# A nanobody against dynein light chain roadblock

A phenylalanine in a loop of dynein light chain roadblock offered its ring beside the nonpolar side chains of nearby strands. This patch and an adjoining helix formed the site for a nanobody.

Target sequence: MVDVDETIKRIQSQKGVLGVLIMDVCGRPIRSTFDDESTAQYADRLHELCEKSRNVVKDLDQTNDLSFLRMRTKNNEIIIAPDRDYLIAVVSNKST

Starting nanobody: EVQLVESGGGLVQAGGSLRLSCVASGISLEGHLLAWYRQPPGNERDWVATIWLIIAKYADSVKGRFTVSRDNAKNTLYLQMNSLEPEDTATYYCWDDDTGIWGQGTLVTVSS

Backbone model:
Amino acid sequence: MVDVDETIKRIQSQKGVLGVLIMDVCGRPIRSTFDDESTAQYADRLHELCEKSRNVVKDLDQTNDLSFLRMRTKNNEIIIAPDRDYLIAVVSNKST
Amino acid sequence: EVQLVESGGGLVQAGGSLRLSCVASGISLEGHLLAWYRQPPGNERDWVATIWLIIAKYADSVKGRFTVSRDNAKNTLYLQMNSLEPEDTATYYCWDDDTGIWGQGTLVTVSS
């Protein structure tokens, strides 16, 4: 990721985006558009979810790997994607 | 009505390049999780590449040779295919994960 701050601004400006979180492979926040408390909570929970999901994919097929995790909740949508040495998570309103 | 229409397929010699396009009408693709799949003759449809925001993922068989991209202003998804091999011969389909809609497909034939 060449310019993380510019990338976050571009993602955050898209319609319906509520927030963006970028973490390292250990789940440490690198950049966040959330407040500090939310950042810590999201980073902890979403990293754990992503790692467990990767393990499930590998347990079912060792030649496979997780690409994207898409969750729709009552109020929003969360997409989590590993990208090289980072994890990116985006929380969005599910609006048309 | 919502439609995805692929184009750019054709006959090309091994080592050559092609650029596929998938144009959407009736809906904006901005922010959508979009993918390319391909179906070789007599085989099942295989995943090729996915793009979401700034993130692109590729099947191992095409890494380094294919590039997926998008142009939101033209409401278009692209697949740049370089160093084509006969094994890349297939009908290529675009897929919009947000709507669950497929395009009609465009045939790519790579000759030796």
């Amino acid at each position: 990721m060449v310019d993380v701050d510019e990338t976050i601004k571009r993602i955050q400006s898209q319609k319906g985006v509520l927030g963006v979180l970028i973490m390292d492979v250990c789940g440490r926040p690198i950049r966040s558009t959330f407040d500090d408390e939310s950042t810590a909570q999201y980073a902890d929970r979403l990293h754990e979810l992503c790692e467990k999901s990767r393990n499930v994919v590998k347990d079912l097929d060792q030649t496979n790997d997780l690409s994207f995790l898409r969750m729709r909740t009552k109020n929003n949508e969360i997409i989590i994607a590993p990208d090289r040495d980072y994890l990116i998570a985006v929380v969005s309103n599910k609006s048309t | 009505e919502v439609q995805l229409v692929e184009s750019g397929g054709g006959l090309v010699q091994a080592g050559g390049s092609l650029r596929l396009s998938c144009v959407a009408s009736g809906i904006s693709l901005e922010g959508h999780l979009l993918a390319w799949y391909r179906q070789p003759p007599g085989n099942e449809r295989d995943w090729v590449a996915t793009i979401w925001l700034i993130i692109a993922k590729y099947a191992d068989s095409v890494k380094g040779r294919f590039t997926v991209s998008r142009d939101n202003a033209k409401n278009t998804l692209y697949l740049q295919m370089n160093s084509l091999e006969p094994e890349d011969t297939a009908t290529y389909y675009c897929w919009d994960d947000d709507t669950g809609i497929w395009g009609q497909g465009t045939l790519v034939t790579v000759s030796s």

The structures and binding effects described here were computed, not measured. Numbering ran sequentially along each chain rather than following an antibody scheme.

That phenylalanine, target F68, met nanobody L33 from CDR1 and T50, W52, I55 and K57 from CDR2. Nanobody L53 and I54 reached toward the helix, while D97 and D98 in CDR3 formed salt bridges with target R70. Every mutation was made in the nanobody, and each mutant was compared with the current lead, initially the starting design.

## L33D/I55V

L33 rested on target F68, and I55 touched F68, A81, D83 and I88. The predicted effect of changing both was strongly negative. No reliable pose emerged, but a charge beside the ring and a shorter side chain at 55 plausibly weakened the nonpolar contact.

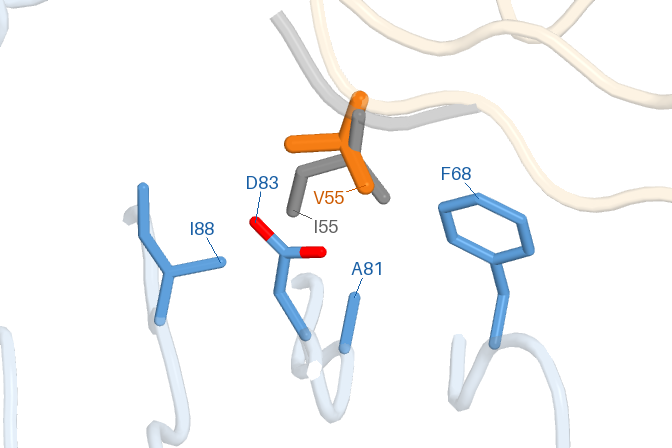
I55V laid onto the earlier pose by target F68, A81, D83 and I88, with the old side chain gray, the new one orange and target residues blue. Here and below, any dashes link polar atoms that lie close in one sampled model; some don't hold up in repeat predictions, and the text doesn't count them.

## L33Q/T50L

Both L33 and T50 leaned against target F68. A large loss was predicted, and the mutant could not be placed with confidence. Glutamine may have been too polar for the ring, or leucine too bulky for threonine's space.

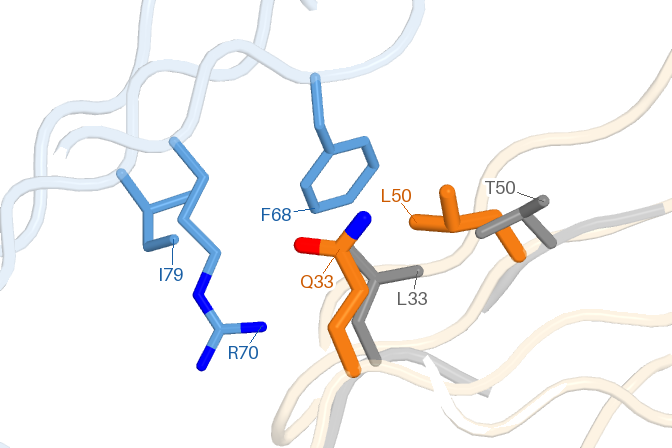
L33Q/T50L with target F68, R70 and I79.

## G31D/L53E

G31 only grazed target Q14, whereas L53 lay against it. This mutant was predicted to bind more weakly. E53 kept that contact, D31 brushed Q14, K15 and R70, and nanobody K57 reached target S67. Neither acid formed a salt bridge, so the cost of shedding water may have gone unpaid.

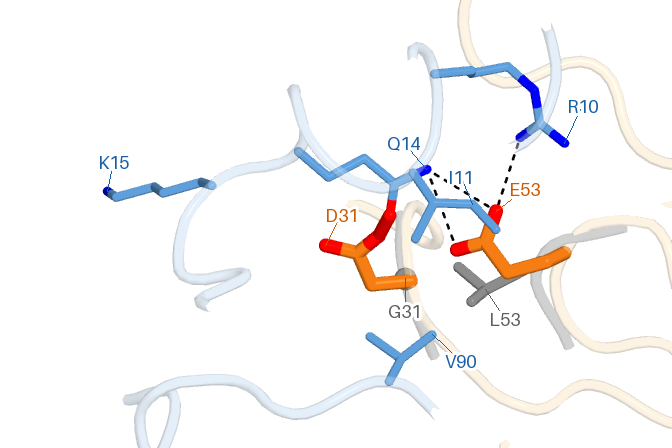
G31D/L53E with target R10, I11, Q14 and K15.

## L33M/L53I

Here the leucines touching target F68 and Q14, respectively, were replaced by other nonpolar residues. The result was a predicted gain, and this mutant became the current lead. M33 reached target I79 as well as F68, I53 added I11 to Q14, and nanobody K57 met target S67. Flexible methionine and the earlier branch of isoleucine probably fitted the surface better, though their contributions were not separated.

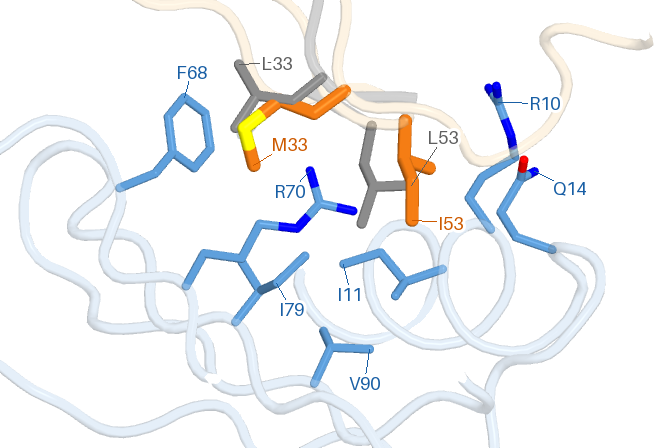
L33M/L53I with target I11, Q14, F68 and I79.

## E30D/W52Y

E30 in CDR1 skimmed target Q14 and K15, while W52 covered F68, I79 and V90. The mutant was predicted to bind more tightly and took over as the current lead, retaining M33 and I53. D30 hydrogen-bonded to Q14, Y52 kept tryptophan's partners, and nanobody I54 regained a contact with target I11. The shorter acid may have been better positioned, or the smaller ring may have let CDR2 settle.

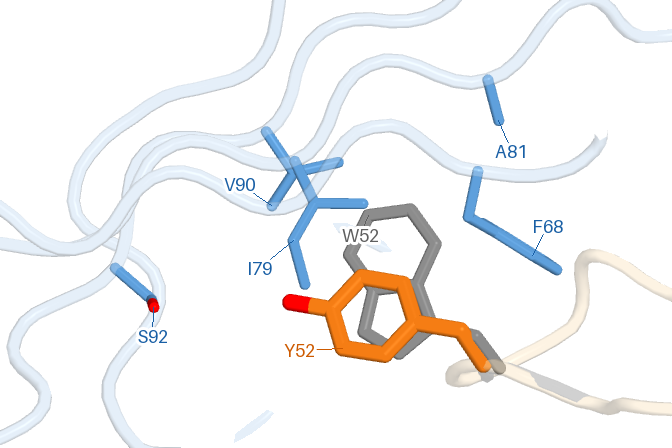
W52Y with target F68, I79 and V90.

## I53Q/D97S

I53 touched target I11 and Q14, and D97 paired with R70. Replacing them was predicted to be very harmful. Q53 lost I11, and S97 had no lasting partner. Nanobody D30, M33 and Y52 also lost contacts, and nanobody K63 approached the like-charged target R84. New backbone hydrogen bonds to target R70 and S67 apparently could not offset the missing salt bridge and nonpolar packing.

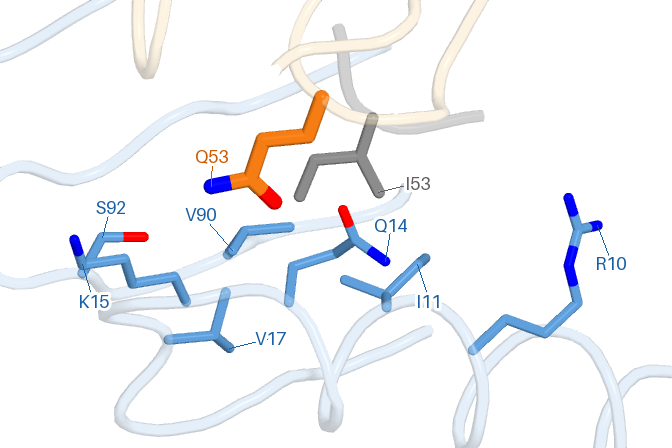
I53Q with target R10, I11, Q14 and V17.

## G31A/I55F

G31 lay just within reach of target Q14, and I55 sat among I11, F68, A81 and I88. A large predicted loss followed. F55 kept those neighbors and added D83, while A31 made only glancing contacts. Nanobody D30 shifted to target K15, leaving Q14 to hydrogen-bond with nanobody N72. Either enlargement might have displaced the loops.

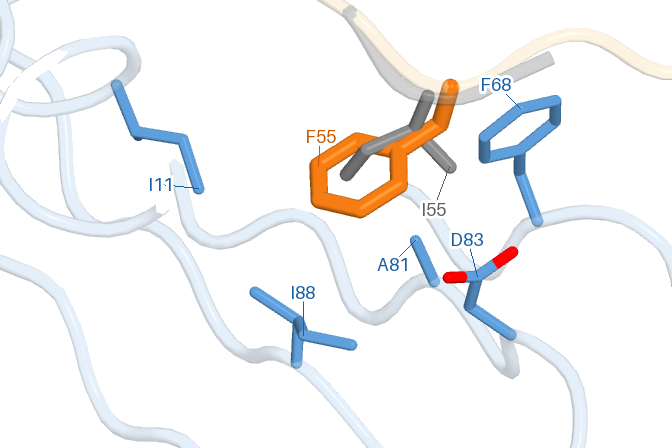
I55F with target I11, F68, A81, D83 and I88.

## Y52R/K57R

Y52 covered target F68, I79 and V90. K57 lay along S67 and F68 and hydrogen-bonded to the backbone of P82. The predicted effect was strongly negative, with no dependable pose. A positive charge on the nonpolar patch, near target R70, was a likely problem, although R57 could have contributed.

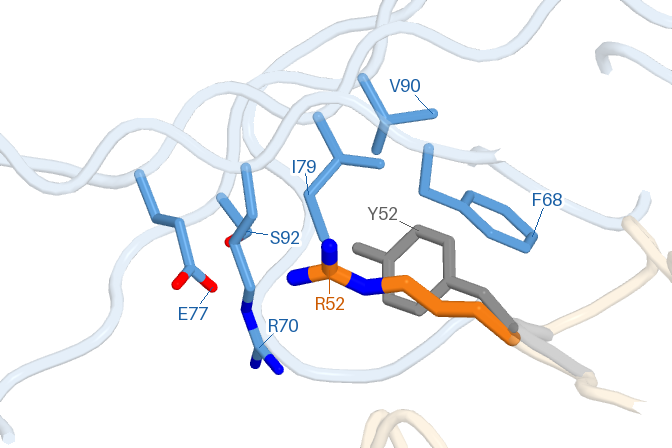
Y52R laid onto the earlier pose by target F68, R70, I79 and V90.

## I53W/I55F

These isoleucines shared target I11, with I53 also touching Q14 and I55 reaching F68, A81 and I88. The aromatic version was predicted to bind far more weakly. Its position remained uncertain, but the rings were perhaps too large for spaces that suited isoleucine.

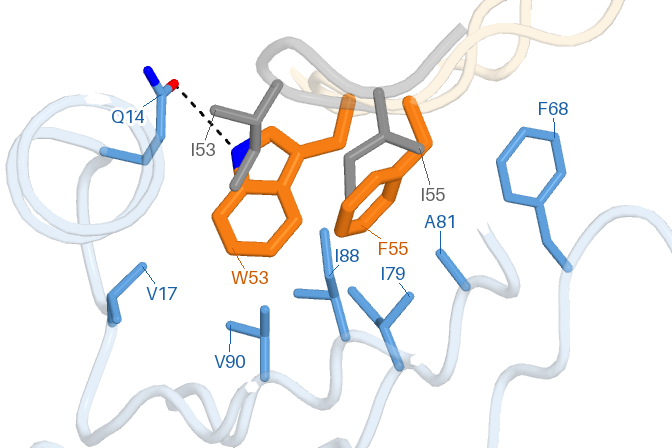
I53W/I55F with target Q14, F68, A81 and I88.

## Y52F/K57D

Y52 and K57 both contacted target F68, and K57 also bonded to the P82 backbone. These mutations were predicted to be very harmful and yielded no trustworthy pose. Aspartate could not replace lysine as a hydrogen-bond donor and may have been repelled by target D83. The missing tyrosine hydroxyl might also have mattered.

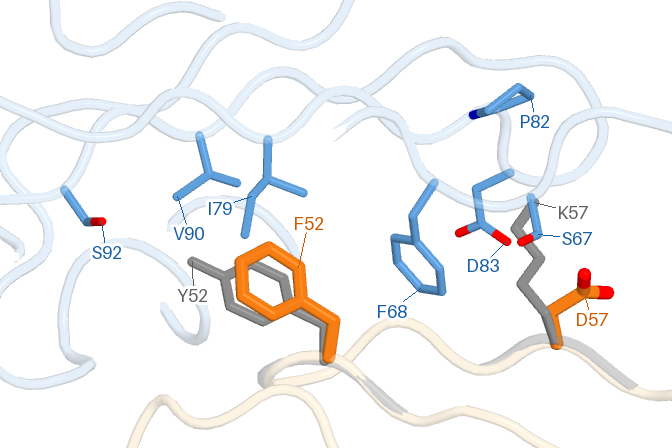
Y52F/K57D laid onto the earlier pose by target F68, I79, P82 and D83.

## G31D/I55V

G31 had only a faint contact with target Q14, while I55 bridged I11, F68, A81 and I88. The predicted effect was negative. V55 touched just F68 and D83, suggesting that valine was too short to span the patch. D31 made a backbone hydrogen bond with target K94, and nanobody N72 replaced D30 as the partner of Q14.

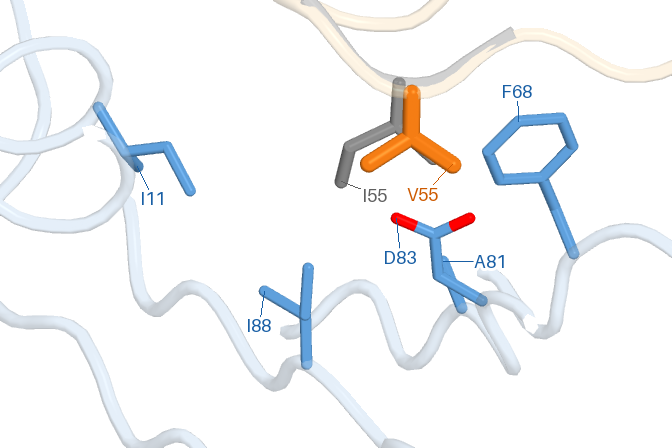
I55V with target I11, F68, A81, D83 and I88.

## G31P/I55V

The glycine near target Q14 now became proline, and the isoleucine between I11 and F68 again became valine. This too gave a predicted loss. P31 met target K15, but V55 again missed I11 and I88. Nanobody D30 lost its bond to Q14, and M33 lost a contact it had with target R70. Both reduced reach and a stiffer CDR1 were plausible causes.

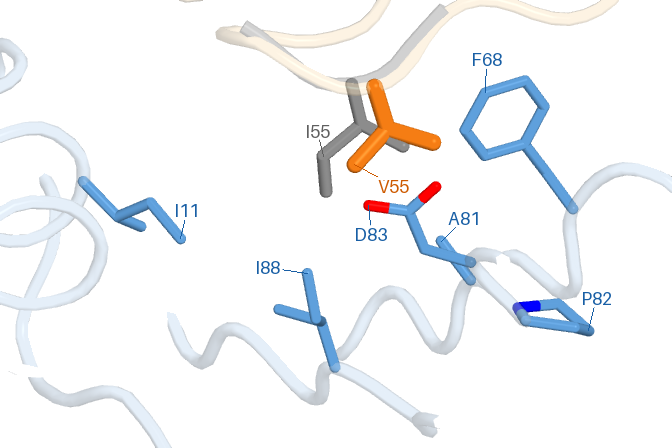
I55V with target I11, F68, A81 and I88.

## D30P/Y52P

D30 hydrogen-bonded to target Q14, and Y52 lay over F68, I79 and V90. The double proline mutant was predicted to bind much more weakly, and no convincing complex was modelled. Proline offered neither the carboxylate nor the aromatic surface, and it may have distorted both loops.

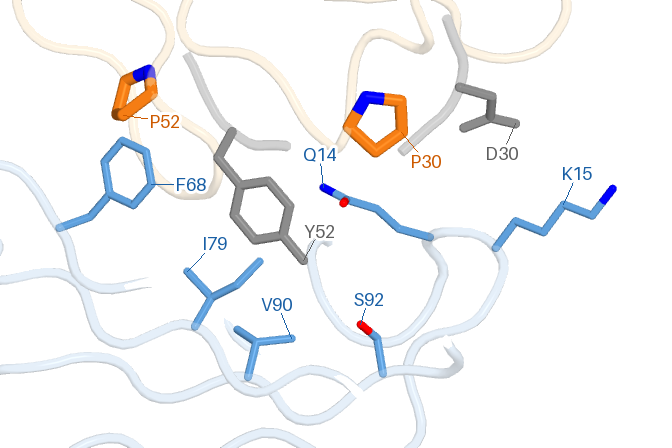
D30P/Y52P with target Q14, F68, I79 and V90.

## D30E/K57R

D30 bonded to target Q14, and K57 to the P82 backbone while touching S67 and F68. Lengthening both was predicted to be harmful. E30 kept its hydrogen bond, and R57 bonded to the backbones of both A81 and P82. Nanobody I55, however, lost A81. Arginine may have crowded its neighbor, though the contacts gave no clear explanation.

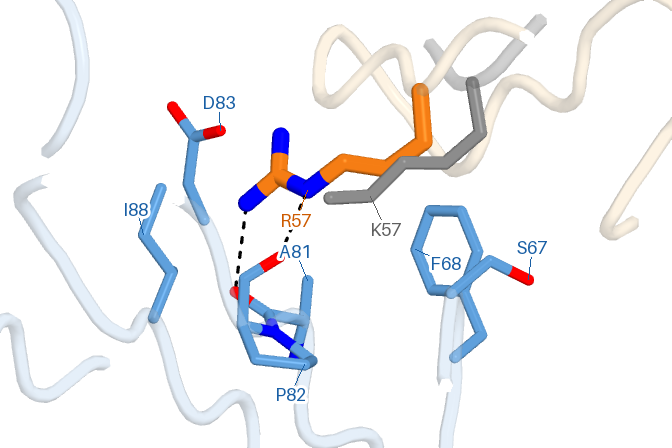
K57R with target S67, F68, A81, P82 and D83.

## D30S/G31W

Both residues faced target Q14, D30 through a hydrogen bond and G31 only marginally. The predicted loss was large. S30 had no stable partner, whereas W31 spread over target K15, G16, V17 and S92 and bonded to the K15 backbone. That added surface apparently did not compensate for losing the aspartate, the flexibility of glycine, or both.

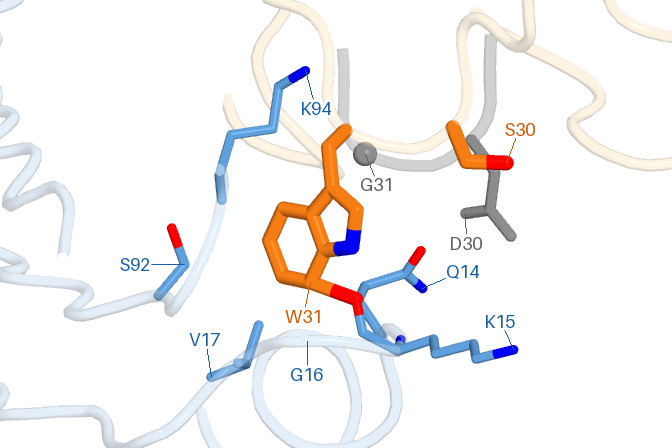
D30S/G31W with target Q14, K15, G16, V17 and S92.

## D30E/I55Y

D30 held target Q14, and I55 nestled among I11, F68, A81 and I88. The mutant was predicted to bind more weakly. E30 moved to K15, and Y55 kept isoleucine's partners while adding D83. Nanobody I54 lost target T7 and I11, and M33 lost R70, hinting that the ring pushed CDR2 away from the helix.

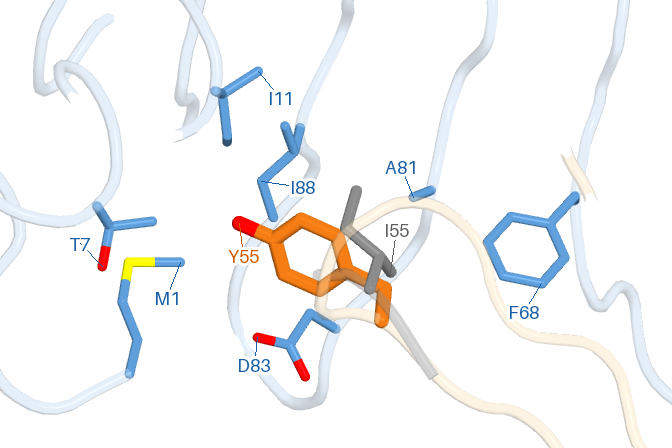
I55Y with target T7, I11, F68, A81 and I88.

## D30E/I53L

These mutations restored starting residues in place of D30, bonded to target Q14, and I53, touching I11 and Q14. The predicted effect was negative. E30 lay against K15 without the hydrogen bond, and L53 traded I11 for V90. At least one of D30 and I53 therefore seemed useful, through side-chain length or branching.

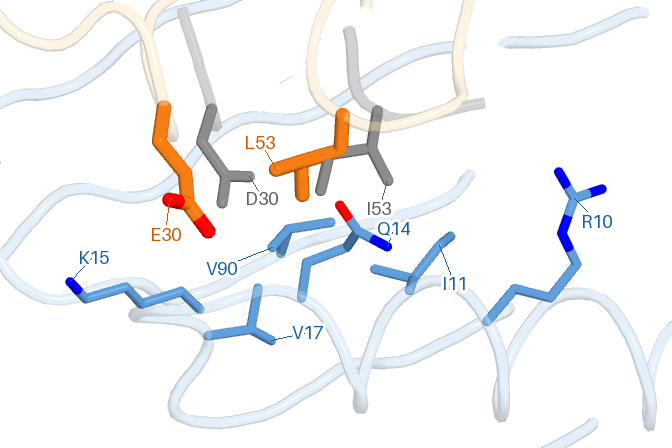
D30E/I53L with target I11, Q14, K15 and V90.

## H32M/Y52F

H32 in CDR1 had no persistent target contact, while Y52 touched F68, I79 and V90. Together the mutations were predicted to be harmful. F52 kept the same partners and M32 found none, so their contacts did not explain the result. Target Q14 again switched from nanobody D30 to N72, possibly reflecting a change in CDR1 shape.

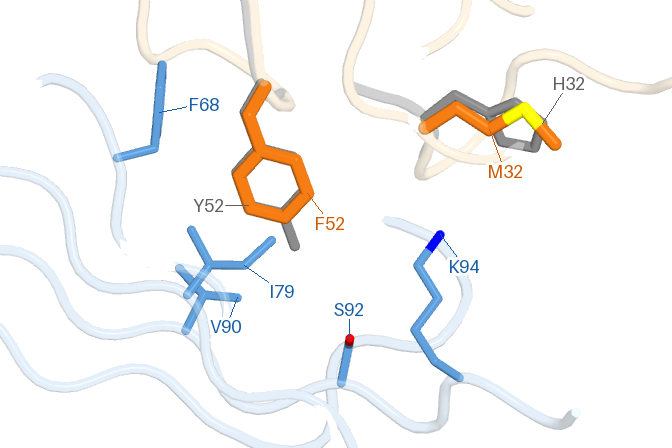
H32M/Y52F with target F68, I79 and V90.

## I54D/D97N

I54 lay against target M1, T7, R10 and I11, and D97 formed a salt bridge with R70. A loss was predicted. D54 gained a salt bridge with R10 but gave up its other partners, N97 kept only a hydrogen bond to R70, and nanobody D30 lost its bond to Q14. The new ion pair probably could not repay these sacrifices.

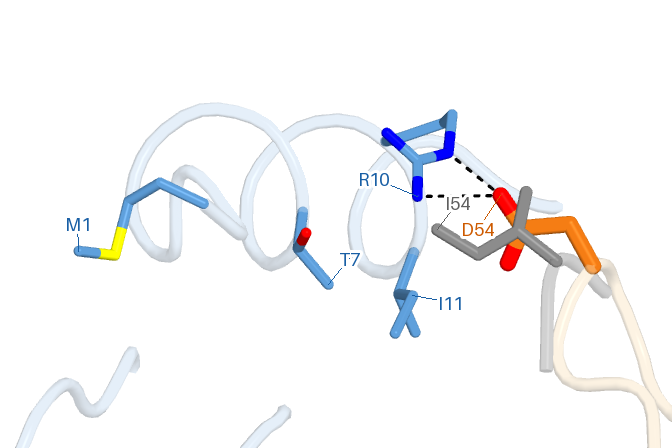
I54D with target M1, T7, R10 and I11.

## The resulting design

The best design carried E30D/L33M/W52Y/L53I. It was predicted to bind far more tightly than the starting nanobody, with a confidently modelled interface.

Final nanobody: EVQLVESGGGLVQAGGSLRLSCVASGISLDGHMLAWYRQPPGNERDWVATIYIIIAKYADSVKGRFTVSRDNAKNTLYLQMNSLEPEDTATYYCWDDDTGIWGQGTLVTVSS

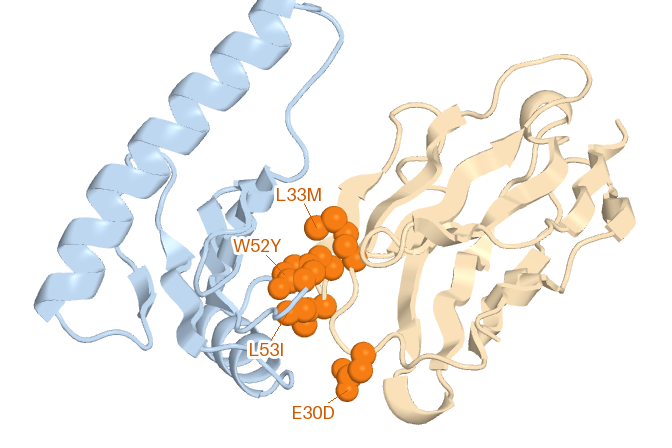
The final complex, with the target pale blue, the nanobody pale orange and side chains that differ from the start as orange spheres.

## What the target wanted

The predictions favored close nonpolar cover over target F68, I79 and V90, supplied by flexible M33 and aromatic Y52, with small T50 beside F68. They also favored isoleucines at nanobody positions 53, 54 and 55, all touching target I11, with I55 reaching across to F68, A81 and I88.

Around this core, the preferred polar groups were D30 for target Q14, K57 for the P82 backbone, and D97 and D98 for R70, with D98 also pairing with K94. Glycine remained the preferred residue at nanobody position 31.

Because mutations came in pairs, each preference was an inference. The predictions argued against polar replacements at nanobody positions 33, 53 and 54, arginine or proline at 52, large rings at 53 or 55, shortening 55, replacing K57 and neutralizing D97. Extra contacts alone were a poor guide, since larger side chains often added them in mutants predicted to bind more weakly.